Designing a nanobody against a cyanate hydratase N-terminal domain

The target is the cyanate hydratase N-terminal domain-containing protein of Photorhabdus temperata.

Target sequence: MIQSQISKNARHALSEVILIAKAKKDLSFAQITEGTGLNEAFVTAALLGQHALPADAAKVVGNKLALDGKYLPTKPF

Starting nanobody, numbered sequentially along the chain: DVQLQASGGGSVQAGGSLRLSCVASQNIDDFLVMGWYRQVPGSQRERVALINKKDSLLAGSVEGRFTISRDNAKNSIYLQMNNLKPEDSAVYYCRAHSDNEYWGQGTQVTVSS

Co-folded model of the target and the binder:
């Protein structure tokens, strides 16, 4: 439980980094999702810190947002 | 332990300006994100502004009126609030986030019409 709570805090901090980058790029979640092979609801939830994003999808998202892969939520809880 | 000291609040007339300061007890490069939140009694805290080393994000309701900035030499972030409206009256909290979340004690902003 404590580990899960710490992981959620870390993922929430990553979501804030992602939101700042998204605003700078002026991209919608739909635009970010294009090319990931996943649906928008799944990608959006991952980027908001709800769950992990598969590595292939994270690469696509990171390229669009000009973010290093370490800022993307690829690790499971 | 990390401490955040917020200051700069006060009472102003609508259309006025205030500058909030938040001083961290350590180098602010240690945090992934810092920012400002505000809260009126009976409501949840709302995000006003976020900043990291590269970029910032402002809430839509304050965009064009507020500016957020960093000064690494002073371990500080600032919120410049211009053209204040009564709706901006709240307690403003500084926040720093990494693996852990840290909050300042808040500073009251009161805007009279």
């Amino acid at each position: 439980m404590i580990q899960s709570q710490i992981s959620k805090n870390a993922r929430h901090a990553l979501s804030e980094v992602i939101l700042i980058a998204k605003a700078k790029k002026d991209l919608s979640f739909a635009q970010i999702t294009e090319g990931t092979g996943l649906n928008e609801a799944f990608v959006t939830a991952a980027l908001l810190g709800q769950h992990a994003l598969p590595a292939d999808a994270a690469k696509v998202v990171g390229n669009k947002l000009a973010l290093d892969g370490k800022y993307l939520p690829t690790k499971p809880f | 332990d990390v401490q955040l000291q917020a200051s700069g609040g006060g009472s102003v007339q609508a259309g006025g300006s205030l500058r909030l300061s938040c001083v961290a007890s350590q180098n602010i490069d240690d945090f992934l994100v810092m920012g400002w939140y505000r809260q009126v009694p009976g409501s949840q805290r709302e995000r006003v502004a976020l900043i990291n080393k590269k970029d910032s994000l402002l809430a839509g309701s304050v965009e064009g009126r507020f500016t957020i900035s960093r000064d690494n030499a002073k371990n500080s972030i600032y919120l410049q609030m211009n053209n204040l409206k009564p709706e901006d009256s709240a307690v403003y909290y500084c926040r720093a986030h990494s693996d852990n979340e840290y909050w300042g004690q808040g500073t009251q902003v009161t805007v009279s019409s």

All structures and effects on binding described here are computed predictions, not measurements.

1. What does V33Y/S98V do to the starting nanobody? The candidate is predicted to bind more weakly. In the starting design, Val33 of CDR1 rests against the target's helical Glu16, Val17 and Ile20, while Ser98 of CDR3 only grazes the target. No reliable pose emerges after the change. Tyrosine may be too bulky for valine's place, though either substitution could be responsible.

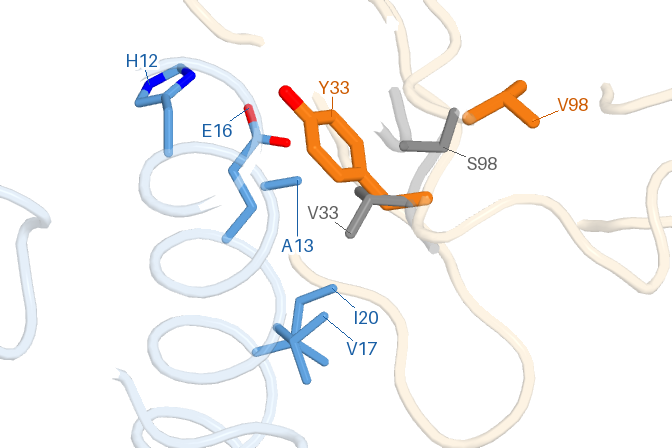
V33Y/S98V laid onto the earlier pose near target Glu16, Val17 and Ile20, with old side chains gray, new ones orange and target residues blue. Each close-up shows one of several predicted models, with close polar atoms joined by dashes; the discussion ignores those that don't recur across predictions.

2. How does D30N/N52H fare? Predicted binding is tighter, and both substitutions enter the baseline. In CDR2, Asn52 lay against target Ile20, whereas His52 meets target Val17 and Tyr71. The binder's Leu32 also gains contact with that tyrosine. Position 30 makes no lasting contact in either form, so the histidine ring, which offers a broader packing surface, is the likelier contributor, although it is not tested alone.

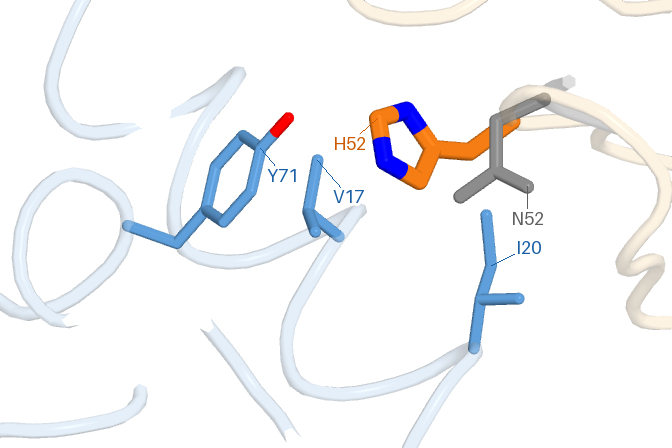
N52H beside target Val17, Ile20 and Tyr71.

3. What follows from L57Q/R95E? This candidate is predicted to bind far more weakly and has no dependable pose. In the baseline, Leu57 of CDR2 covers target Ile20, and Arg95 of CDR3 forms a salt bridge with target Glu16. A polar group at a greasy contact and a negative charge facing another are both plausible causes.

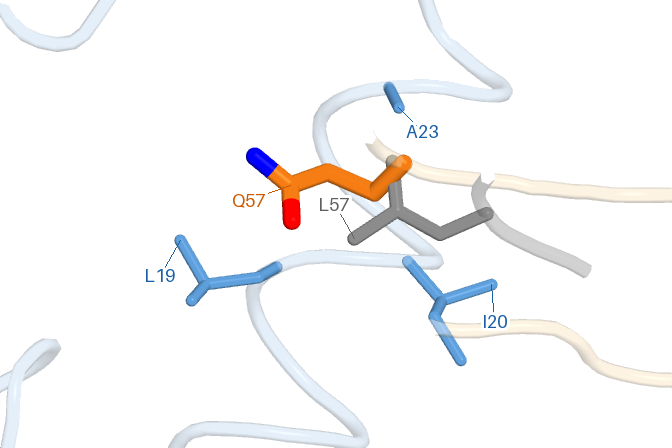
L57Q near target Leu19, Ile20 and Ala23.

4. What happens with L50Y/I51V in CDR2? The nanobody is expected to bind more weakly, and it docks differently. Leu50 sat against target Glu16 and Ile20, but Tyr50 lies on target Leu19 and hydrogen-bonds to target Lys22. Val51 loses the faint touch that Ile51 had with Ile20. The new hydrogen bond apparently does not make up for leaving the original arrangement.

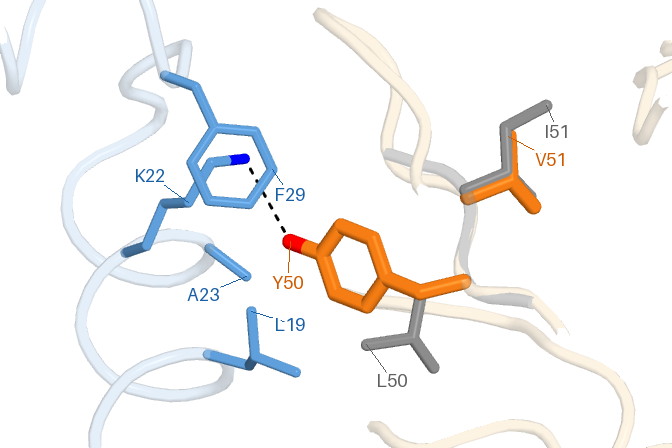
L50Y/I51V with the old binder laid onto the new pose, near target Leu19, Lys22, Ala23 and Phe29.

5. What is the effect of I51Y/S98L? The prediction is weaker binding. Tyr51 only brushes target Ile20, as isoleucine did, and Leu98 gives up serine's light contact with target Asn9, Ala10 and Ala13. Next door, the binder's His97 loses its hydrogen bonds to target Glu16 and the Asn9 backbone, along with its packing on His12. The larger residue at 98 may be unsettling CDR3.

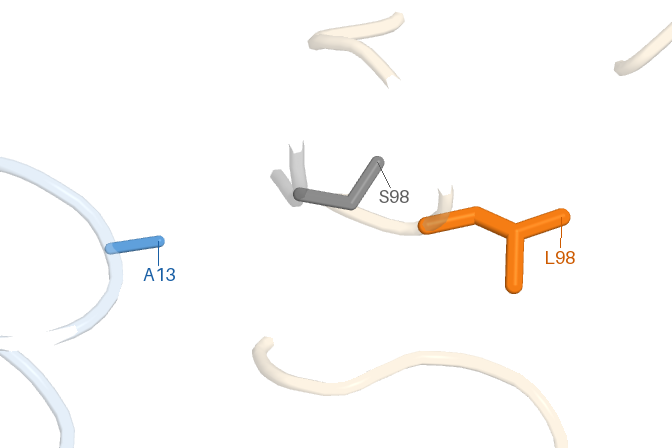
S98L beside target Ala13.

6. How does L32I/R95Y compare with the baseline? It is predicted to bind more weakly. Leu32 of CDR1 nestles among target Ala13, Leu14, Val17 and Tyr71, while Ile32 merely skims Ala13 and Val17. Tyr95 trades the salt bridge for packing on target Glu16 and hydrogen bonds to it and His12, and the binder's Glu101 also bonds to His12. The thinner packing at 32 suggests that isoleucine, branching closer to the backbone, fits this patch poorly.

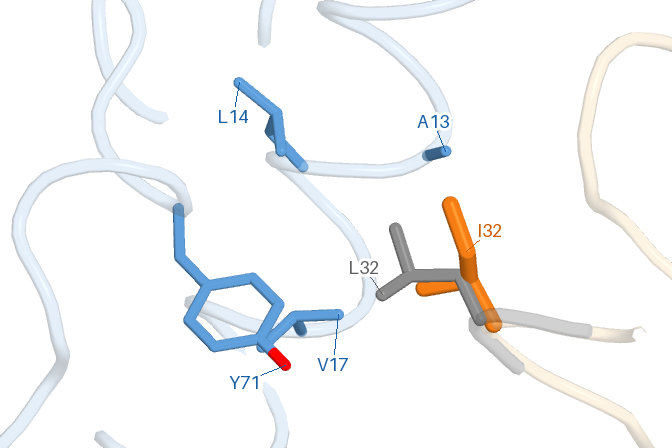
L32I among target Ala13, Leu14, Val17 and Tyr71.

7. What comes of K53R/D55Y in CDR2? Modelled binding is weaker. Asp55 formed a salt bridge with target Lys24. Tyr55 instead spreads over target Ile20, Ala21, Lys24 and Leu67 and hydrogen-bonds to the Leu65 backbone. Lys53 hardly touched target Tyr71, and Arg53 sits near the like charge of target Lys70. The binder's Leu50 also leaves target Glu16. Less favorable charge pairing may outweigh the added packing.

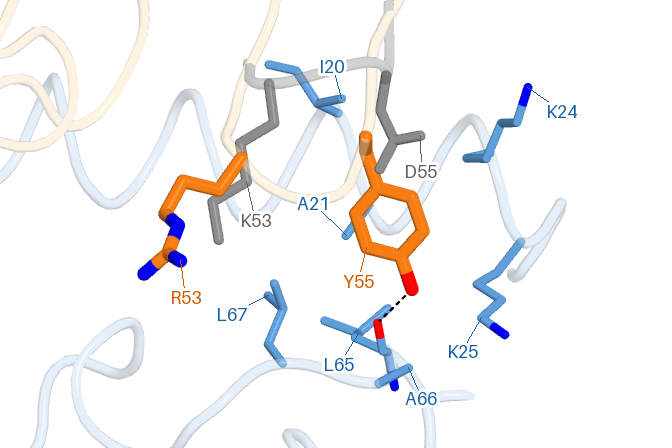
K53R/D55Y near target Ile20, Ala21, Lys24, Leu65 and Leu67.

8. Where does L50P/D55G lead? It leads to weaker predicted binding. Pro50 keeps leucine's contacts with target Glu16 and Ile20, but Gly55 has no side chain to pair with target Lys24. The binder's Arg47 gains a salt bridge to Glu16, while its Val33 and His97 lose their hold on that residue. Both the missing Lys24 bridge and proline's constraint on the backbone could contribute.

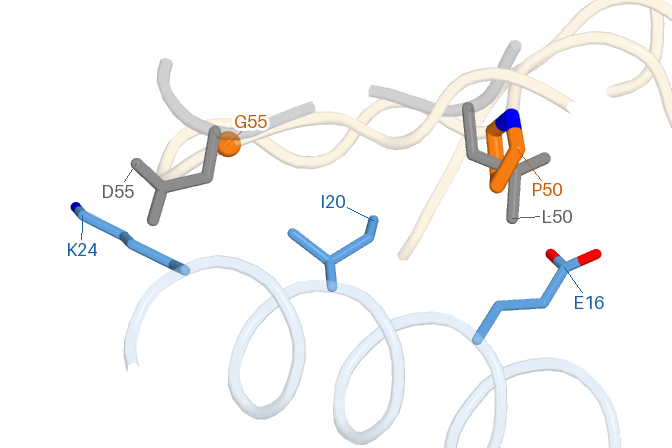
L50P/D55G beside target Glu16, Ile20 and Lys24.

9. What does L32V/V33Y in CDR1 bring? The candidate is predicted to bind far more weakly, with no trustworthy pose. Valine probably cannot match the reach of Leu32 across target Ala13, Leu14, Val17 and Tyr71. Tyrosine again replaces the compact Val33 beside target Glu16, so a gap and crowding may be occurring side by side.

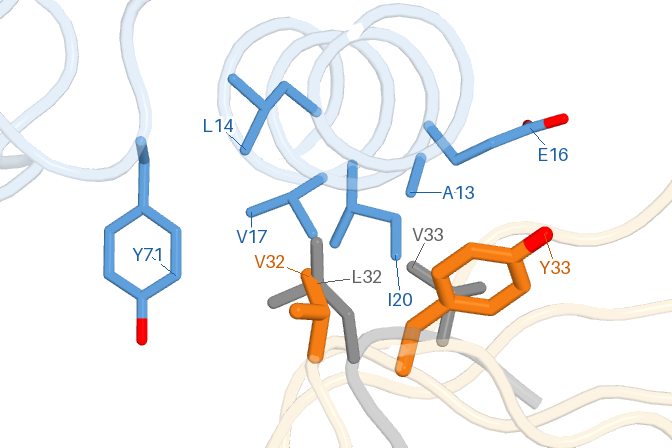
L32V/V33Y near target Ala13, Leu14, Glu16, Val17, Ile20 and Tyr71.

10. How does the nanobody respond to I51W/L57S? It is expected to bind more weakly, in a changed pose. Trp51 finds no stable contact where Ile51 grazed target Ile20. Leu57 rested on Ile20, whereas Ser57 ends up against target Leu48. A small polar residue may leave too little hydrophobic surface to hold CDR2 on the helix.

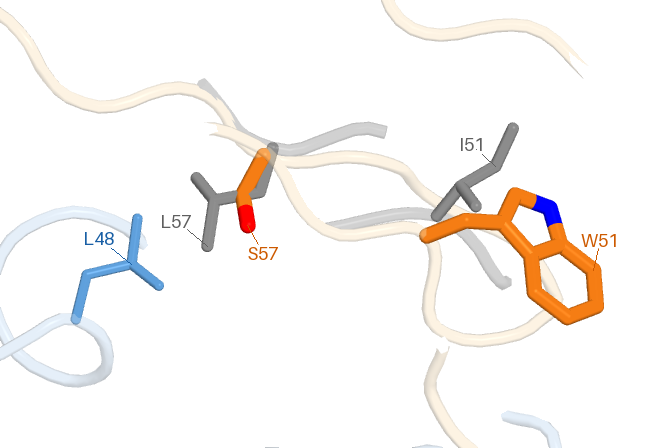
I51W/L57S with the old binder laid onto the new pose, near target Leu48.

11. What about S56W/H97S? This candidate is predicted to bind more tightly, so both substitutions are carried forward. Ser97 keeps the hydrogen bond to target Glu16 but drops histidine's contacts with target Asn9, His12 and Ala13. Trp56, like the serine before it, only skims target Ile20, while the neighboring Leu57 gains packing on target Ala23. These contacts do not clearly explain the gain or assign it to either substitution.

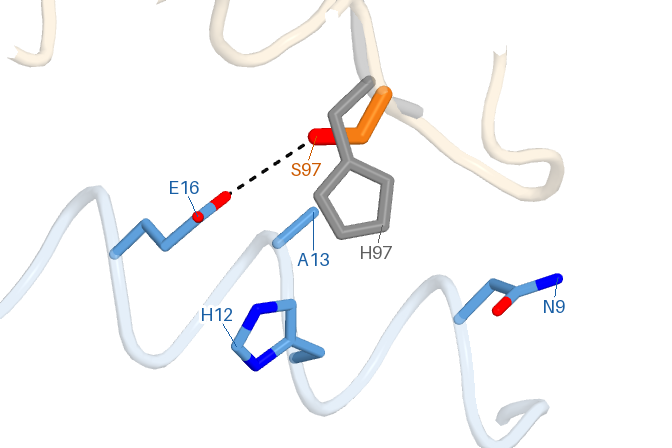
H97S beside target Asn9, His12, Ala13 and Glu16.

12. What does K53L/W56L do to the new baseline? Predicted binding weakens. Lys53 now hydrogen-bonds to target Tyr71, which a leucine side chain cannot do, and Leu56 stays as peripheral as tryptophan was. Elsewhere, the binder's His52 loses target Tyr71, its Leu32 loses target Leu14, and its Leu57 loses target Ala23. The lysine may help keep the loops seated at the Tyr71 edge.

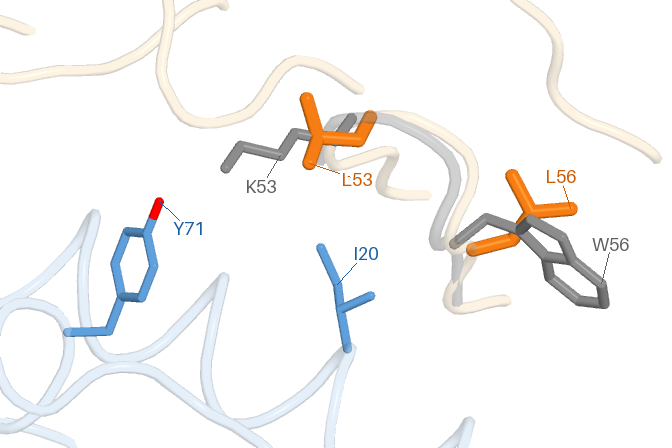
K53L/W56L near target Ile20 and Tyr71.

13. How does L50Y/S98G turn out? The nanobody is predicted to bind more weakly. This time Tyr50 keeps leucine's contacts with target Glu16 and Ile20, and Gly98 preserves serine's backbone hydrogen bond with target Ala10. However, the binder's Ser97 loses its bond to Glu16 as its Arg47 engages Glu16 and target His12. The bulkier ring may be rearranging the partners around the glutamate.

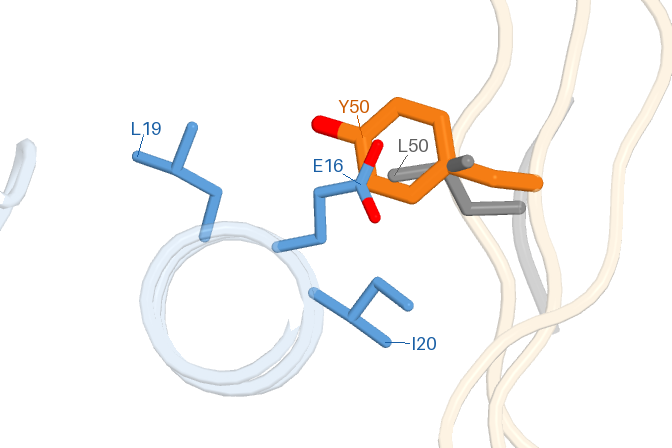
L50Y beside target Glu16, Leu19 and Ile20.

14. What results from V33R/K54L? Binding is predicted to be far weaker, and no credible pose is found. Val33 lay against target Glu16, and Lys54 sat near the like charge of target Lys24. On charge alone, both substitutions might look helpful. As with tyrosine, though, position 33 may simply lack room for a large side chain.

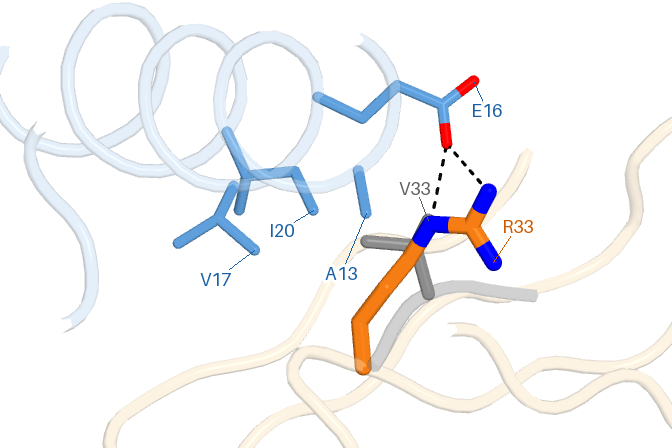
V33R near target Ala13, Glu16, Val17 and Ile20.

15. What does K53W/S97F change? It makes predicted binding far weaker. Phe97 lies on target Asn9, His12 and Ala13 but cannot replace serine's hydrogen bond to Glu16, and Trp53 loses lysine's bond to target Tyr71. The binder's Leu32, His52 and Arg95 also lose contact with target Leu14, Tyr71 and His12, respectively. Aromatic bulk seems a poor exchange for these polar links.

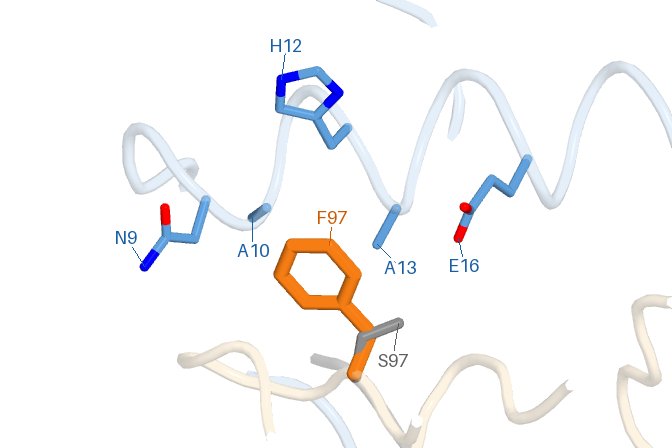
S97F beside target Asn9, His12, Ala13 and Glu16.

16. How does D55F/L57I perform? The candidate is expected to bind far more weakly. Phe55 still touches target Lys24, but without aspartate's salt bridge. Leu57 spanned target Leu19, Ile20 and Ala23, whereas Ile57 reaches only Ile20. Farther away, the binder's Arg95 and Ser97 lose hydrogen bonds to the target, and its Leu32 slips off target Val17. Loosening CDR2 may disturb the whole interface.

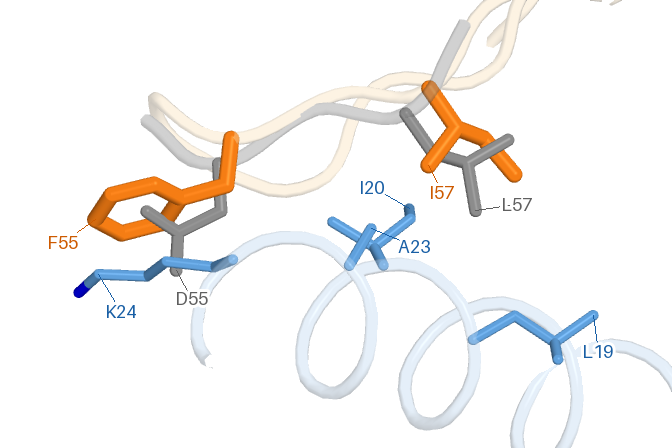
D55F/L57I near target Leu19, Ile20, Ala23 and Lys24.

17. What is the result of L50R/E101Q? Far weaker binding is predicted, with no convincing pose. Glu101 of CDR3 only brushed target Asn9, while Leu50 sat centrally against target Glu16 and Ile20. Forcing a long, charged arginine into that packed position is the likelier cause, although the pair is not separated.

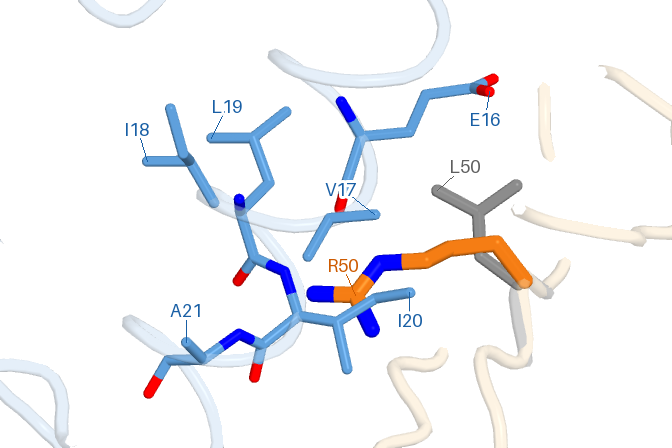
L50R laid onto the earlier pose, near target Glu16, Val17, Leu19 and Ile20.

18. What happens with R95Y/S98G? The candidate is predicted to bind more tightly, and both substitutions are kept. Arg95 bonded to target His12 and formed a salt bridge with Glu16, whereas Tyr95 both hydrogen-bonds to Glu16 and packs against it. Gly98 loses the backbone bond to target Ala10. The binder's Val33 gains target Ile20, while its Tyr37 and Leu57 lose target Glu16 and Ala23, respectively. Each substitution appeared earlier in a candidate with weaker predicted binding, which points to L32I and L50Y as the liabilities there, though the baselines differed.

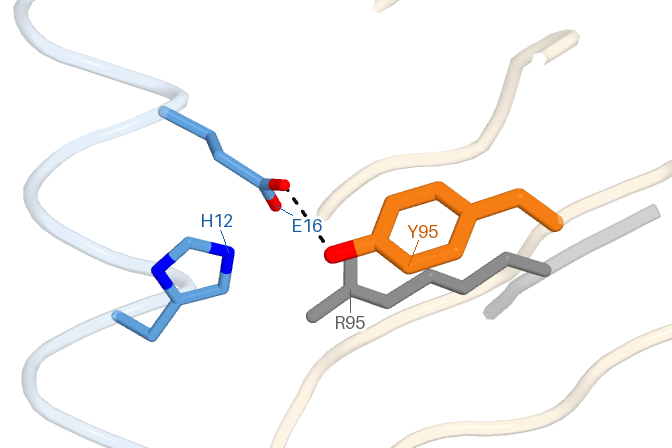
R95Y beside target His12 and Glu16.

This last candidate is the best overall. It carries D30N/N52H/S56W/R95Y/H97S/S98G, has a confidently modelled interface, and is predicted to bind far more tightly than the starting nanobody.

Final sequence: DVQLQASGGGSVQAGGSLRLSCVASQNIDNFLVMGWYRQVPGSQRERVALIHKKDWLLAGSVEGRFTISRDNAKNSIYLQMNNLKPEDSAVYYCYASGDNEYWGQGTQVTVSS

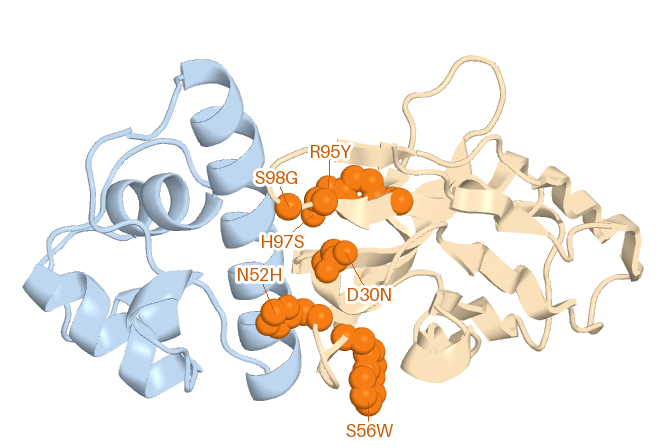
The final complex, with the target pale blue, the binder pale orange and side chains that differ from the start as orange spheres.

What does this target want from a binder? The predictions favor close-fitting nonpolar side chains along its helical face. Binder Leu32 covers target Ala13, Leu14 and Val17, binder Val33 and Leu50 meet target Glu16 and Ile20, and binder Leu57 covers target Leu19 and Ile20. A histidine ring at binder position 52 extends the packing to target Val17 and Tyr71.

Around that core, the predictions favor well-placed polar partners. Target Glu16 takes hydrogen bonds from binder Tyr95 and Ser97 and does not appear to need a salt bridge. Target Lys24 pairs with the negative charge of binder Asp55, and target Asn9 makes a backbone hydrogen bond with binder Asp99. Keeping lysine at binder position 53 and a small residue at 98 is also favored.

Since every candidate changes a pair of residues, the cautions are inferences. In the binder, the predictions argue against large side chains at 33, replacing leucine at 32, 50 or 57 even with a close relative, removing the charge at 55, placing an acid at 95, and giving up the hydrogen bond at 97 for hydrophobic bulk.